A nanobody against a putative phage lysozyme from Campylobacter

Our target is a putative phage lysozyme from Campylobacter, and the sequence we have may be just one domain of the protein.

Here is the target: MWVDGDKAVKVEINRDIGILRIRAFMCAIKYGEGTAGTNGYEINVGGKLFTRDYGKDFSDHPRYYVKSVNSTAAGAYQIMPDTWDMILKNHGKTYSITDFSPANQDKACLVLIKHTRGALNLIINGKIDEAVRSRTDNKFKRLHYEWASMPDSPYGQRTITMEKFMEYYMYHLELEKRDISDLAIDDEEIKRFLD

And here is the starting nanobody: QVQLVESGGGSVQAGGSLRLSCVASGDISSLRLMGWFRQAPGKEREGVAALKPISGSTYYADSVKGRFTVSLDNAKNTVYLQMNSLKPEDTALYYCAAGVKGRSARLNVERYSYWGQGTQVTVSA

Backbone model:
């Protein structure tokens, strides 16, 4: 009998598919943020590349303010500089996050999922809708508070539907099952976020 | 489906530099892993450097870290290997390789489905 809860044996069973679900979920975030595909890890808010167009590199968050959209968000997950600084301060040593490389952007995404929004175990267990938008858990505001493009995000910005989010998630889940991935992070680094 | 053509090999004195090029053609949008391997006489083929074309992440064998740099020019579908501070033990036939898999074990030959013919690099003492 499968019980929806965190027992040591059931946690180990879920890790085989749970990593693939995590990877697919991260790809789906990139779709909603407009950063999927080649160059996604270099995208500055507004669509230019912080490398090619602004002379930045991956040594730090580019911190490039774009007045037309009133934002400084950057990279595959469109992370704000203050959010990036908080991730480095609170979790940088634990996960070896030292720069804004594509792999460390992936780690930062996992920090937000796990530590800021408490949604990692929901994703591992296939509870994708609840990970995005659960309205019954007052301990954590879920991932639609983290990324404004997500279904039912409260910020009054353009969002994608839950149906569309699930389509992209399922598409990438099938690719990940075949060892085909658009992410920079490998499974060994994702495992550091488990437990 | 994917063809790989290497160039840039040659002879150089120890401490010198060479830049290898590999032009990819065919169904290149499917590639998720590109890299360089080498084989010295009497030795097994070993991974040297790899990159993931979508993310740009790079990976290196311990023996070449800090000396070699792999890069990709997406506009030209060309992967490069910049080899600096060359040593006689870098002498080998260098192969460009590509594959569609490789989240882990990126320097393992099993991850690569497409191979070039090789270009010789010779480093004199």
């Amino acid at each position: 009998m499968w019980v929806d809860g965190d027992k040591a044996v059931k946690v180990e069973i879920n890790r085989d598919i749970g990593i693939l679900r995590i990877r697919a979920f991260m790809c789906a975030i990139k779709y909603g943020e407009g950063t999927a595909g080649t160059n996604g890890y270099e995208i500055n808010v507004g669509g230019k590349l912080f490398t090619r167009d602004y002379g930045k590199d991956f040594s730090d968050h580019p911190r490039y303010y774009v007045k037309s959209v009133n934002s400084t968000a950057a990279g595959a997950y469109q992370i704000m500089p203050d959010t990036w600084d908080m991730i480095l301060k609170n979790h940088g040593k634990t996960y070896s996050i030292t720069d804004f490389s594509p792999a460390n952007q992936d780690k930062a995404c996992l920090v937000l999922i796990k530590h800021t929004r408490g949604a990692l175990n929901l994703i591992i267990n296939g509870k994708i809708d609840e990970a995005v938008r659960s309205r019954t858990d007052n301990k954590f505001k879920r991932l639609h508070y983290e990324w404004a493009s997500m279904p039912d995000s409260p910020y009054g910005q353009r969002t994608i539907t839950m149906e569309k989010f699930m389509e992209y998630y399922m598409y990438h889940l099938e690719l990940e099952k075949r060892d085909i991935s658009d992410l920079a992070i490998d499974d060994e680094e994702i495992k550091r976020f488990l437990d | 489906q994917v063809q790989l053509v290497e160039s840039g090999g040659g002879s150089v004195q120890a401490g010198g530099s060479l830049r290898l090029s590999c032009v990819a053609s065919g169904d290149i949008s499917s590639l998720r892993l590109m890299g360089w391997f080498r084989q010295a006489p009497g030795k097994e083929r070993e991974g040297v450097a790899a990159l993931k074309p979508i993310s740009g992440s790079t990976y290196y064998a311990d023996s070449v870290k800090g000396r070699f740099t792999v890069s990709l020019d997406n506009a030209k579908n060309t992967v490069y290997l910049q080899m600096n501070s060359l040593k006689p033990e870098d002498t080998a036939l260098y192969y460009c390789a590509a594959g569609v898999k490789g989240r882990s074990a990126r320097l393992n030959v099993e991850r690569y489905s497409y191979w070039g013919q090789g270009t010789q690099v010779t480093v004199s003492a």

The site centers on an acidic target loop running from Asp179 to Asp186, flanked by the helical residues Glu176 and Asp187. Nearby lie Leu20, Arg23, Tyr41, Pro102 and a second loop around Gly37 and Thr38. We number both chains sequentially, without an antibody numbering scheme. Nothing here has been tested in an assay, and all structures and effects on binding come from computation.

The starting nanobody meets this site with basic side chains. Its Arg32, in CDR1, pairs with target Asp182, while its CDR3 arginines, Arg103, Arg106 and Arg111, reach other acidic residues. Its CDR2 rests against target Gly37, Tyr41, Asp182 and Ala184. Each trial makes one mutation in the nanobody and compares the result with the parent sequence, meaning the best design up to that point.

We begin in CDR2 with Ser57Thr, which is expected to reduce affinity. The serine only grazes target Pro102, Ala103 and Ala184, yet with threonine the complex can no longer be modelled with confidence. Such faint contacts do little to explain the loss. We keep the serine.

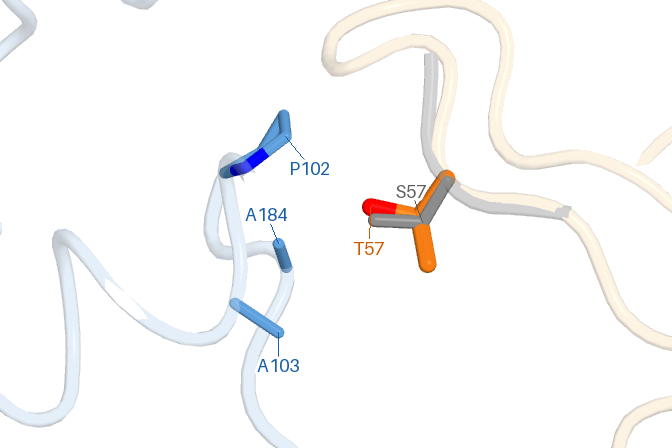
Ser57Thr overlaid on the parent's pose near target Pro102, Ala103 and Ala184, with the old side chain gray, the new one orange and target residues blue. These views use one predicted model apiece and draw its polar contacts as dashes; only those that persist from model to model count as bonds in the text.

Next comes Arg103Trp in CDR3, and the predicted effect is strongly negative. This arginine forms salt bridges with target Glu176, Asp179 and Asp187 and hydrogen-bonds to the Glu176 backbone, despite lying near the like-charged target Arg23. With tryptophan, no reliable pose emerges. A rigid, neutral ring presumably cannot serve this cluster of carboxylates, so the arginine stays.

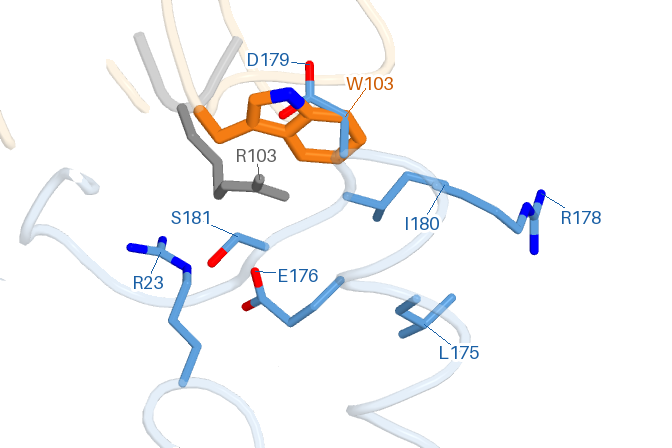
Arg103Trp overlaid on the parent's pose, with target Arg23, Glu176, Asp179 and Ser181 among the residues drawn.

Pro53Val, in CDR2, is predicted to be neutral. Proline and valine both just brush target Thr38, so this position seems peripheral. A backbone hydrogen bond appears between nanobody Gly102 and target Asp179, but it brings no net advantage, and the parent sequence stands.

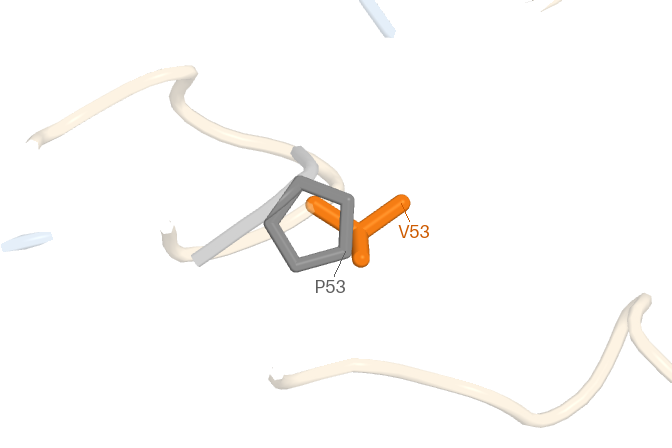
Pro53Val, with no target residue close enough to be drawn.

Ser104Val, in CDR3, scores far below the parent sequence. The serine makes only glancing contact with target Asp186 and Glu188, and the valine variant has no dependable pose. A branched, hydrophobic group may be unwelcome among these acids, or it may disturb the shape of the loop. We leave it behind.

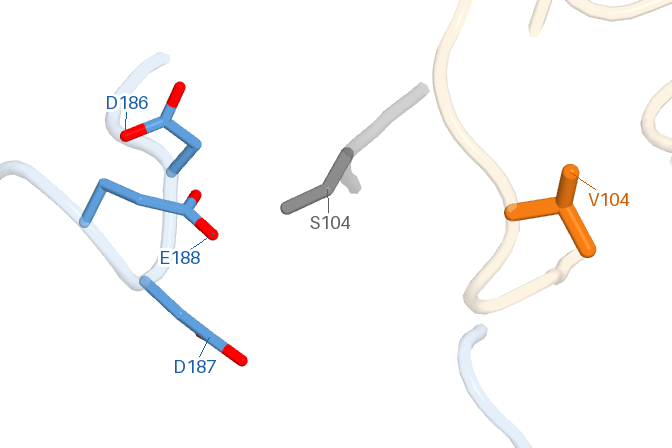
Ser104Val overlaid on the parent's pose beside target Asp186, Asp187 and Glu188.

Also in CDR3, Gly102Ser is expected to enhance affinity. Where glycine hardly meets target Asp179, serine makes a backbone-to-backbone hydrogen bond with it and also bonds to the backbone of target Ser181. Nanobody Val100 now packs against target Ile180, and Arg103 trades its packing on target Ser181 for Leu20 and Glu176. A small polar residue seems to fasten CDR3 along the target loop. This variant becomes the parent sequence.

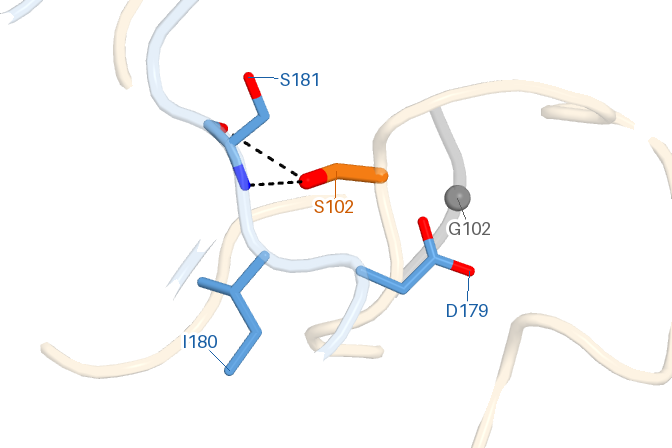
Gly102Ser beside target Asp179, Ile180 and Ser181.

On this new background we revisit Ser57Thr, and it is predicted to be strongly deleterious. Threonine still skims target Pro102 and Ala184, but contacts fail elsewhere. Nanobody Ile54 leaves target Gly37, Tyr59 loses its hydrogen bond to the target Ala184 backbone, and Arg103 stops packing on target Glu176. Perhaps a branch so near the main chain shifts CDR2. Serine stays again.

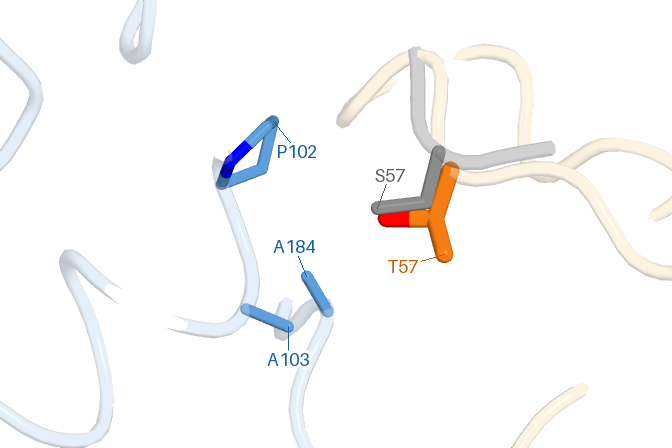
Ser57Thr next to target Pro102, Ala103 and Ala184.

For Lys101Arg in CDR3, the predicted effect is negative. Both side chains pack against target Asp179, but with arginine, nanobody Val100 loses its packing on target Ile180 and Arg103 its packing on target Glu176. The charge is unchanged, so the broader guanidinium group may be unsettling its neighbors. We retain lysine.

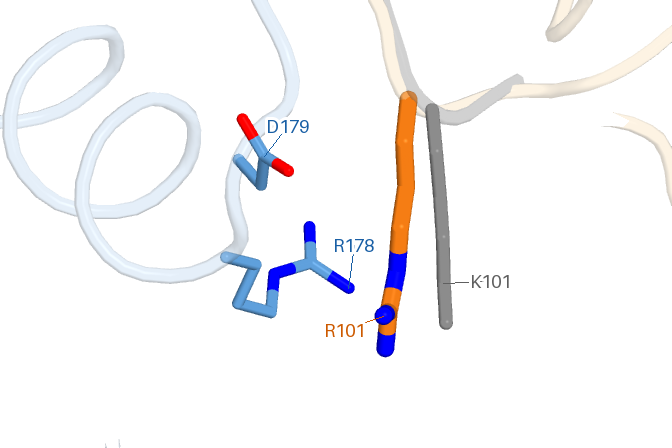
Lys101Arg alongside target Arg178 and Asp179.

Now take the opposite exchange, Arg32Lys in CDR1, which is expected to reduce affinity sharply. Arginine packs on target Ile180 and forms a salt bridge with Asp182, whereas the lysine variant cannot be placed with any certainty. Charge alone appears insufficient here, and arginine's reach and flat hydrogen-bonding head probably matter. The mutation is dropped.

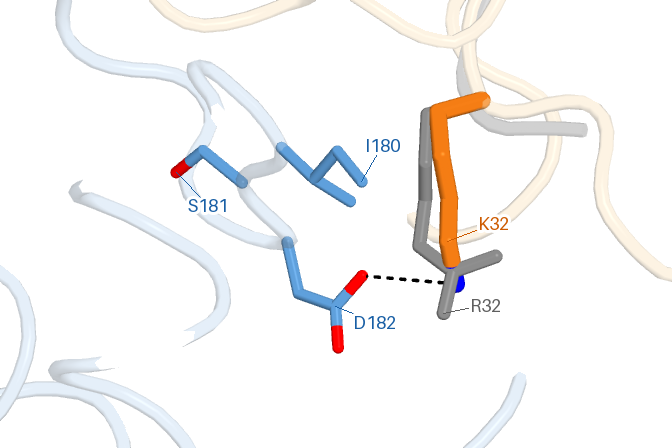
Arg32Lys near target Ile180, Ser181 and Asp182.

Arg111Val, in CDR3, scores below the parent sequence. Arginine's salt bridge with target Asp179 disappears, and the short, neutral valine finds no lasting contact. Nanobody Val100 and Arg103 also lose their packing on target Ile180 and Glu176, respectively, which suggests that Arg111 helps seat the loop. We keep it.

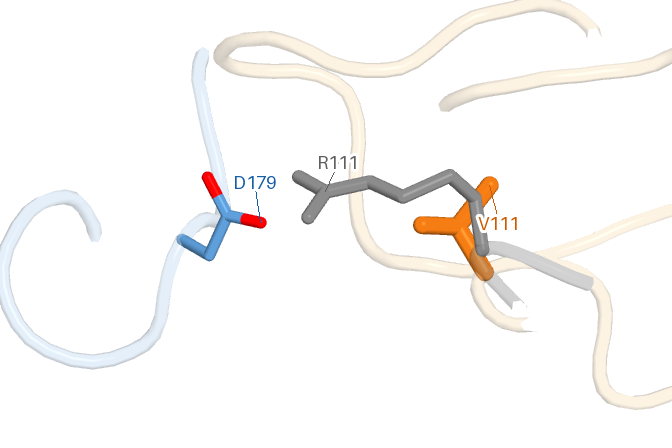
Arg111Val with target Asp179.

Back in CDR2, Tyr59Arg is predicted to be highly deleterious. Tyrosine hydrogen-bonds to the backbone of target Ala184, and its replacement leaves the binding pose uncertain. The aromatic ring may provide support that a flexible arginine cannot. Notice that adding positive charge does not automatically help, even at an acidic site. Tyrosine remains.

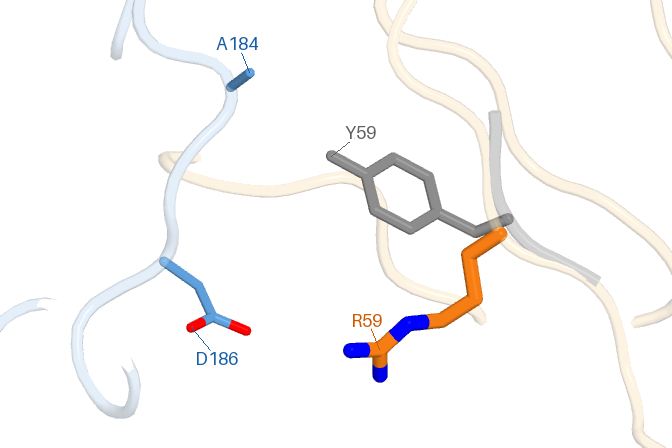
Tyr59Arg overlaid on the parent's pose near target Ala184 and Asp186.

With Ser102Asn in CDR3, the predicted effect is strongly positive. Asparagine preserves serine's hydrogen bonds to the backbones of target Asp179 and Ser181. Its neighbor Arg103 adds a backbone-to-backbone bond with target Asp179 and shifts its packing from Leu20 to Ser181, while the nanobody's framework residue Asn74 meets target Thr38. Nanobody Lys52 and Tyr59 give up their bonds to the target Ala184 backbone, but closer pairing of CDR3 with the target loop plausibly outweighs that. We carry Asn102 forward.

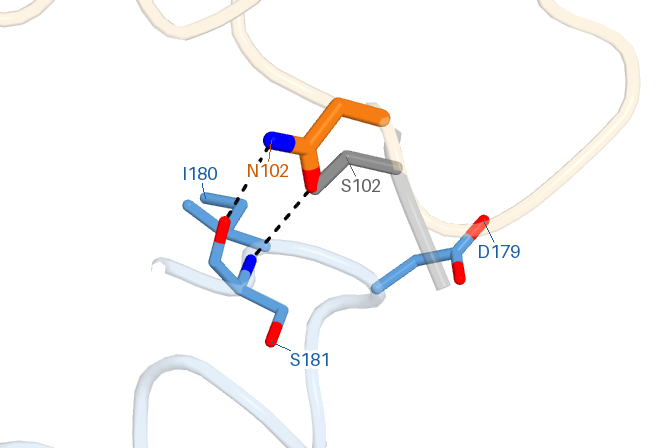
Ser102Asn beside target Asp179, Ile180 and Ser181.

Ser55Asn, in CDR2, is expected to reduce affinity. Like serine, asparagine packs on target Tyr41 and Ala184, and it adds a hydrogen bond to the Leu183 backbone. However, nanobody Asn74 comes away from target Thr38, and Val100 from target Ile180. The larger residue may gain its bond by nudging the whole nanobody. The parent sequence is unchanged.

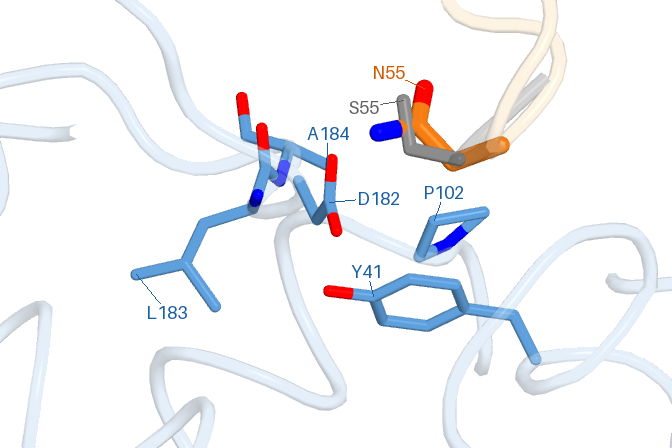
Ser55Asn among target Tyr41, Asp182, Leu183 and Ala184.

Returning to CDR3, Asn102Leu scores well below the parent sequence, a large drop. Asparagine bonds to the backbones of target Asp179 and Ser181, while leucine yields no trustworthy pose. The residues are similar in size, but leucine's side chain cannot hydrogen-bond. Together with the glycine and serine results, this points to a need for polarity, and asparagine stays.

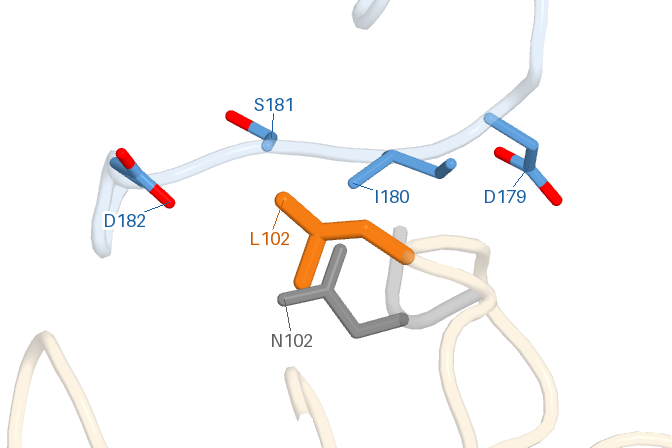
Asn102Leu overlaid on the parent's pose along target Asp179 through Asp182.

Ser57Gln, in CDR2, is expected to leave affinity about the same. Serine scarcely reaches target Ala184, whereas glutamine packs on Pro102, Ala103 and Ala184 and bonds to the Ala103 backbone. Nanobody Lys52 and Tyr59 also regain their bonds to target Ala184. Against that, Lys52 loses a bond to the target Leu183 backbone, Asn74 leaves target Thr38, and Arg103 loses its salt bridge with target Glu176. These changes seem to cancel, and we keep serine. Since the longer glutamine is tolerated, threonine's problem is more likely its branching than its size.

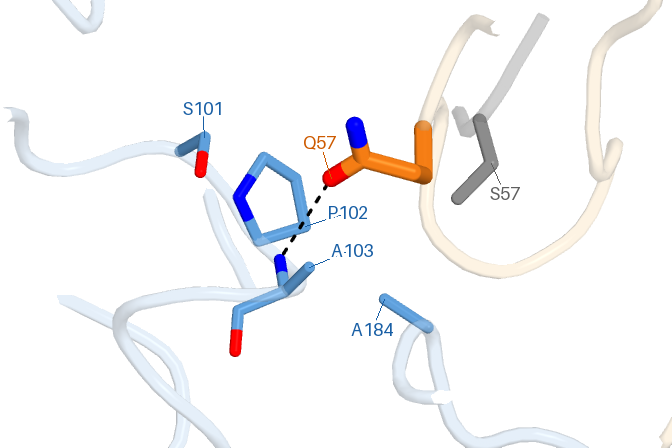
Ser57Gln near target Ser101, Pro102, Ala103 and Ala184.

Arg103Thr, in CDR3, is expected to reduce affinity greatly. Threonine lacks the length and charge to replace arginine's salt bridges with target Glu176, Asp179 and Asp187, and the modelled complex becomes unreliable. A large neutral residue and a small one have now both scored poorly here, suggesting that a long, positive side chain is what counts. Arginine is retained.

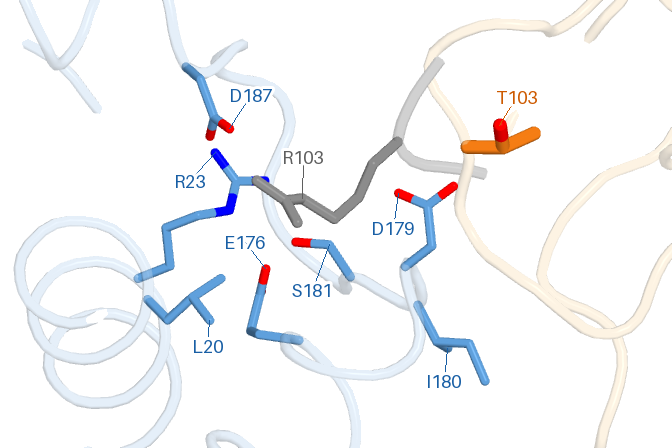
Arg103Thr overlaid on the parent's pose, with target Arg23, Glu176, Asp179 and Asp187 among the residues drawn.

Next door, Ser104Asn is predicted to be beneficial. In this parent sequence the serine has no persistent contact, but asparagine packs on target Asp187 and hydrogen-bonds to both its side chain and its backbone. Nanobody Asn102 gains packing on target Ser181, and Arg103 on target Leu20. The nanobody does lose the Arg103 salt bridge to target Glu176, the Lys52 bond to target Leu183 and the Asn74 contact with target Thr38. Still, the amide appears to supply reach and polarity that valine could not, and Asn104 joins the parent sequence.

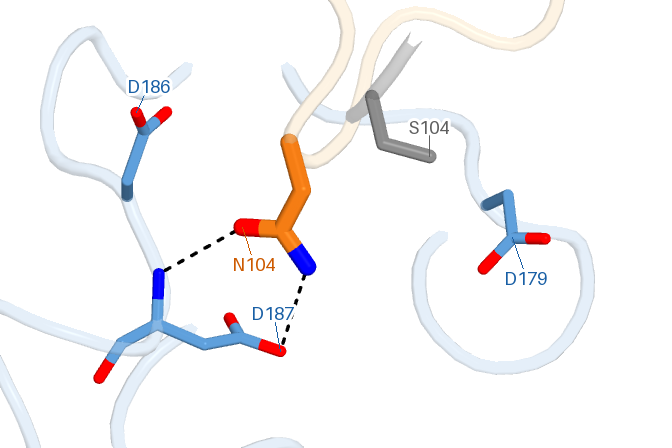
Ser104Asn with target Asp179, Asp186 and Asp187.

Arg106Lys, in CDR3, scores about level with the parent sequence. Either residue forms a salt bridge with target Asp186, and the other contacts hold. Unlike position 32, this one seems content with either basic side chain. With nothing gained, we stay with arginine.

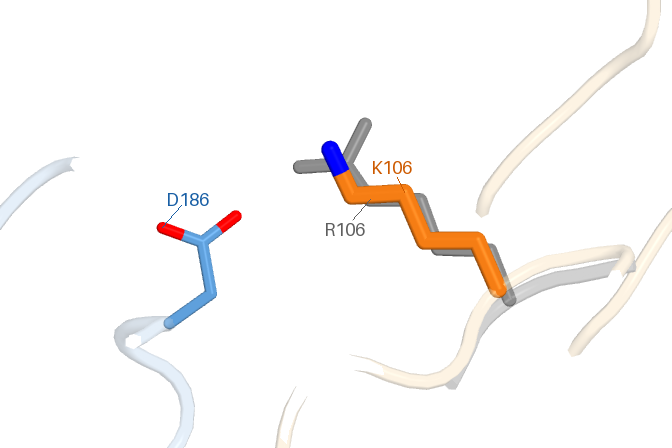
Arg106Lys beside target Asp186.

We try Ser55Asn on the current background, and the predicted effect is again negative. Asparagine keeps serine's packing on target Tyr41, loses that on Ala184, and bonds to the Asp182 backbone. Nanobody Arg32 gains packing on target Ile180 but loses its salt bridge with Asp182, and Ile54 leaves target Gly37. Nanobody Lys52 swaps its salt bridge with target Asp186 for a bond to the Ser181 backbone, close to the like-charged target Arg23. Once more, the extra bulk seems to displace useful contacts, so serine stays.

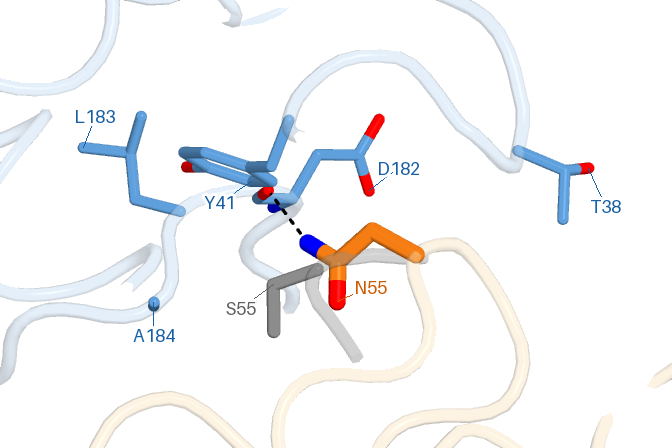
Ser55Asn among target Thr38, Tyr41, Asp182, Leu183 and Ala184.

The best design overall therefore carries Gly102Asn, reached by way of serine, and Ser104Asn. It has a confidently modelled interface and is expected to bind far better than the starting nanobody.

Its sequence is: QVQLVESGGGSVQAGGSLRLSCVASGDISSLRLMGWFRQAPGKEREGVAALKPISGSTYYADSVKGRFTVSLDNAKNTVYLQMNSLKPEDTALYYCAAGVKNRNARLNVERYSYWGQGTQVTVSA

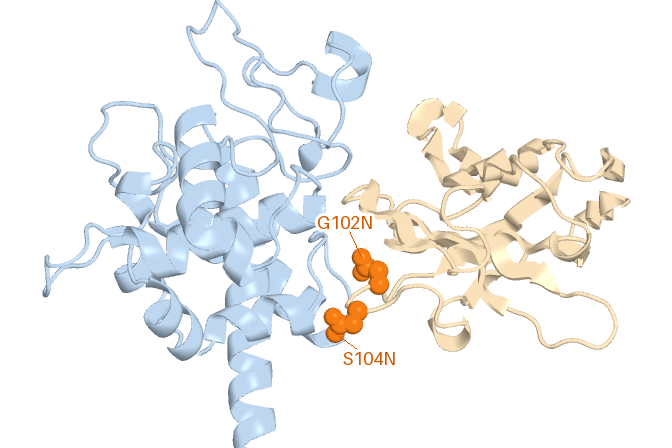
The whole final complex, with the target pale blue, the nanobody pale orange and side chains that differ from the start shown as orange spheres.

So what does this target want? The predictions favor a CDR3 that pairs with the backbone of its acidic loop. At nanobody position 103 they favor arginine, bridging to target Asp179 and Asp187, with an asparagine on each side: Asn102 for the backbones of target Asp179 and Ser181, and Asn104 for target Asp187. Around this core, they favor arginine at 32 for target Asp182, either basic residue at 106 for target Asp186, lysine at 101, and a small serine at 55 against target Tyr41 and Ala184. Nanobody Lys52, Ile54 and Val100 add contacts, though none was mutated. Tyr59 and Arg111 are worth keeping too, since replacing them scored poorly, although neither has a clear target contact in the final model.

The predictions argue against hydrophobic residues at nanobody positions 102 and 104, a neutral residue at 103, threonine at 57 and asparagine at 55. They also advise caution in exchanging lysine and arginine, and in accepting a new hydrogen bond that comes at the expense of contacts elsewhere.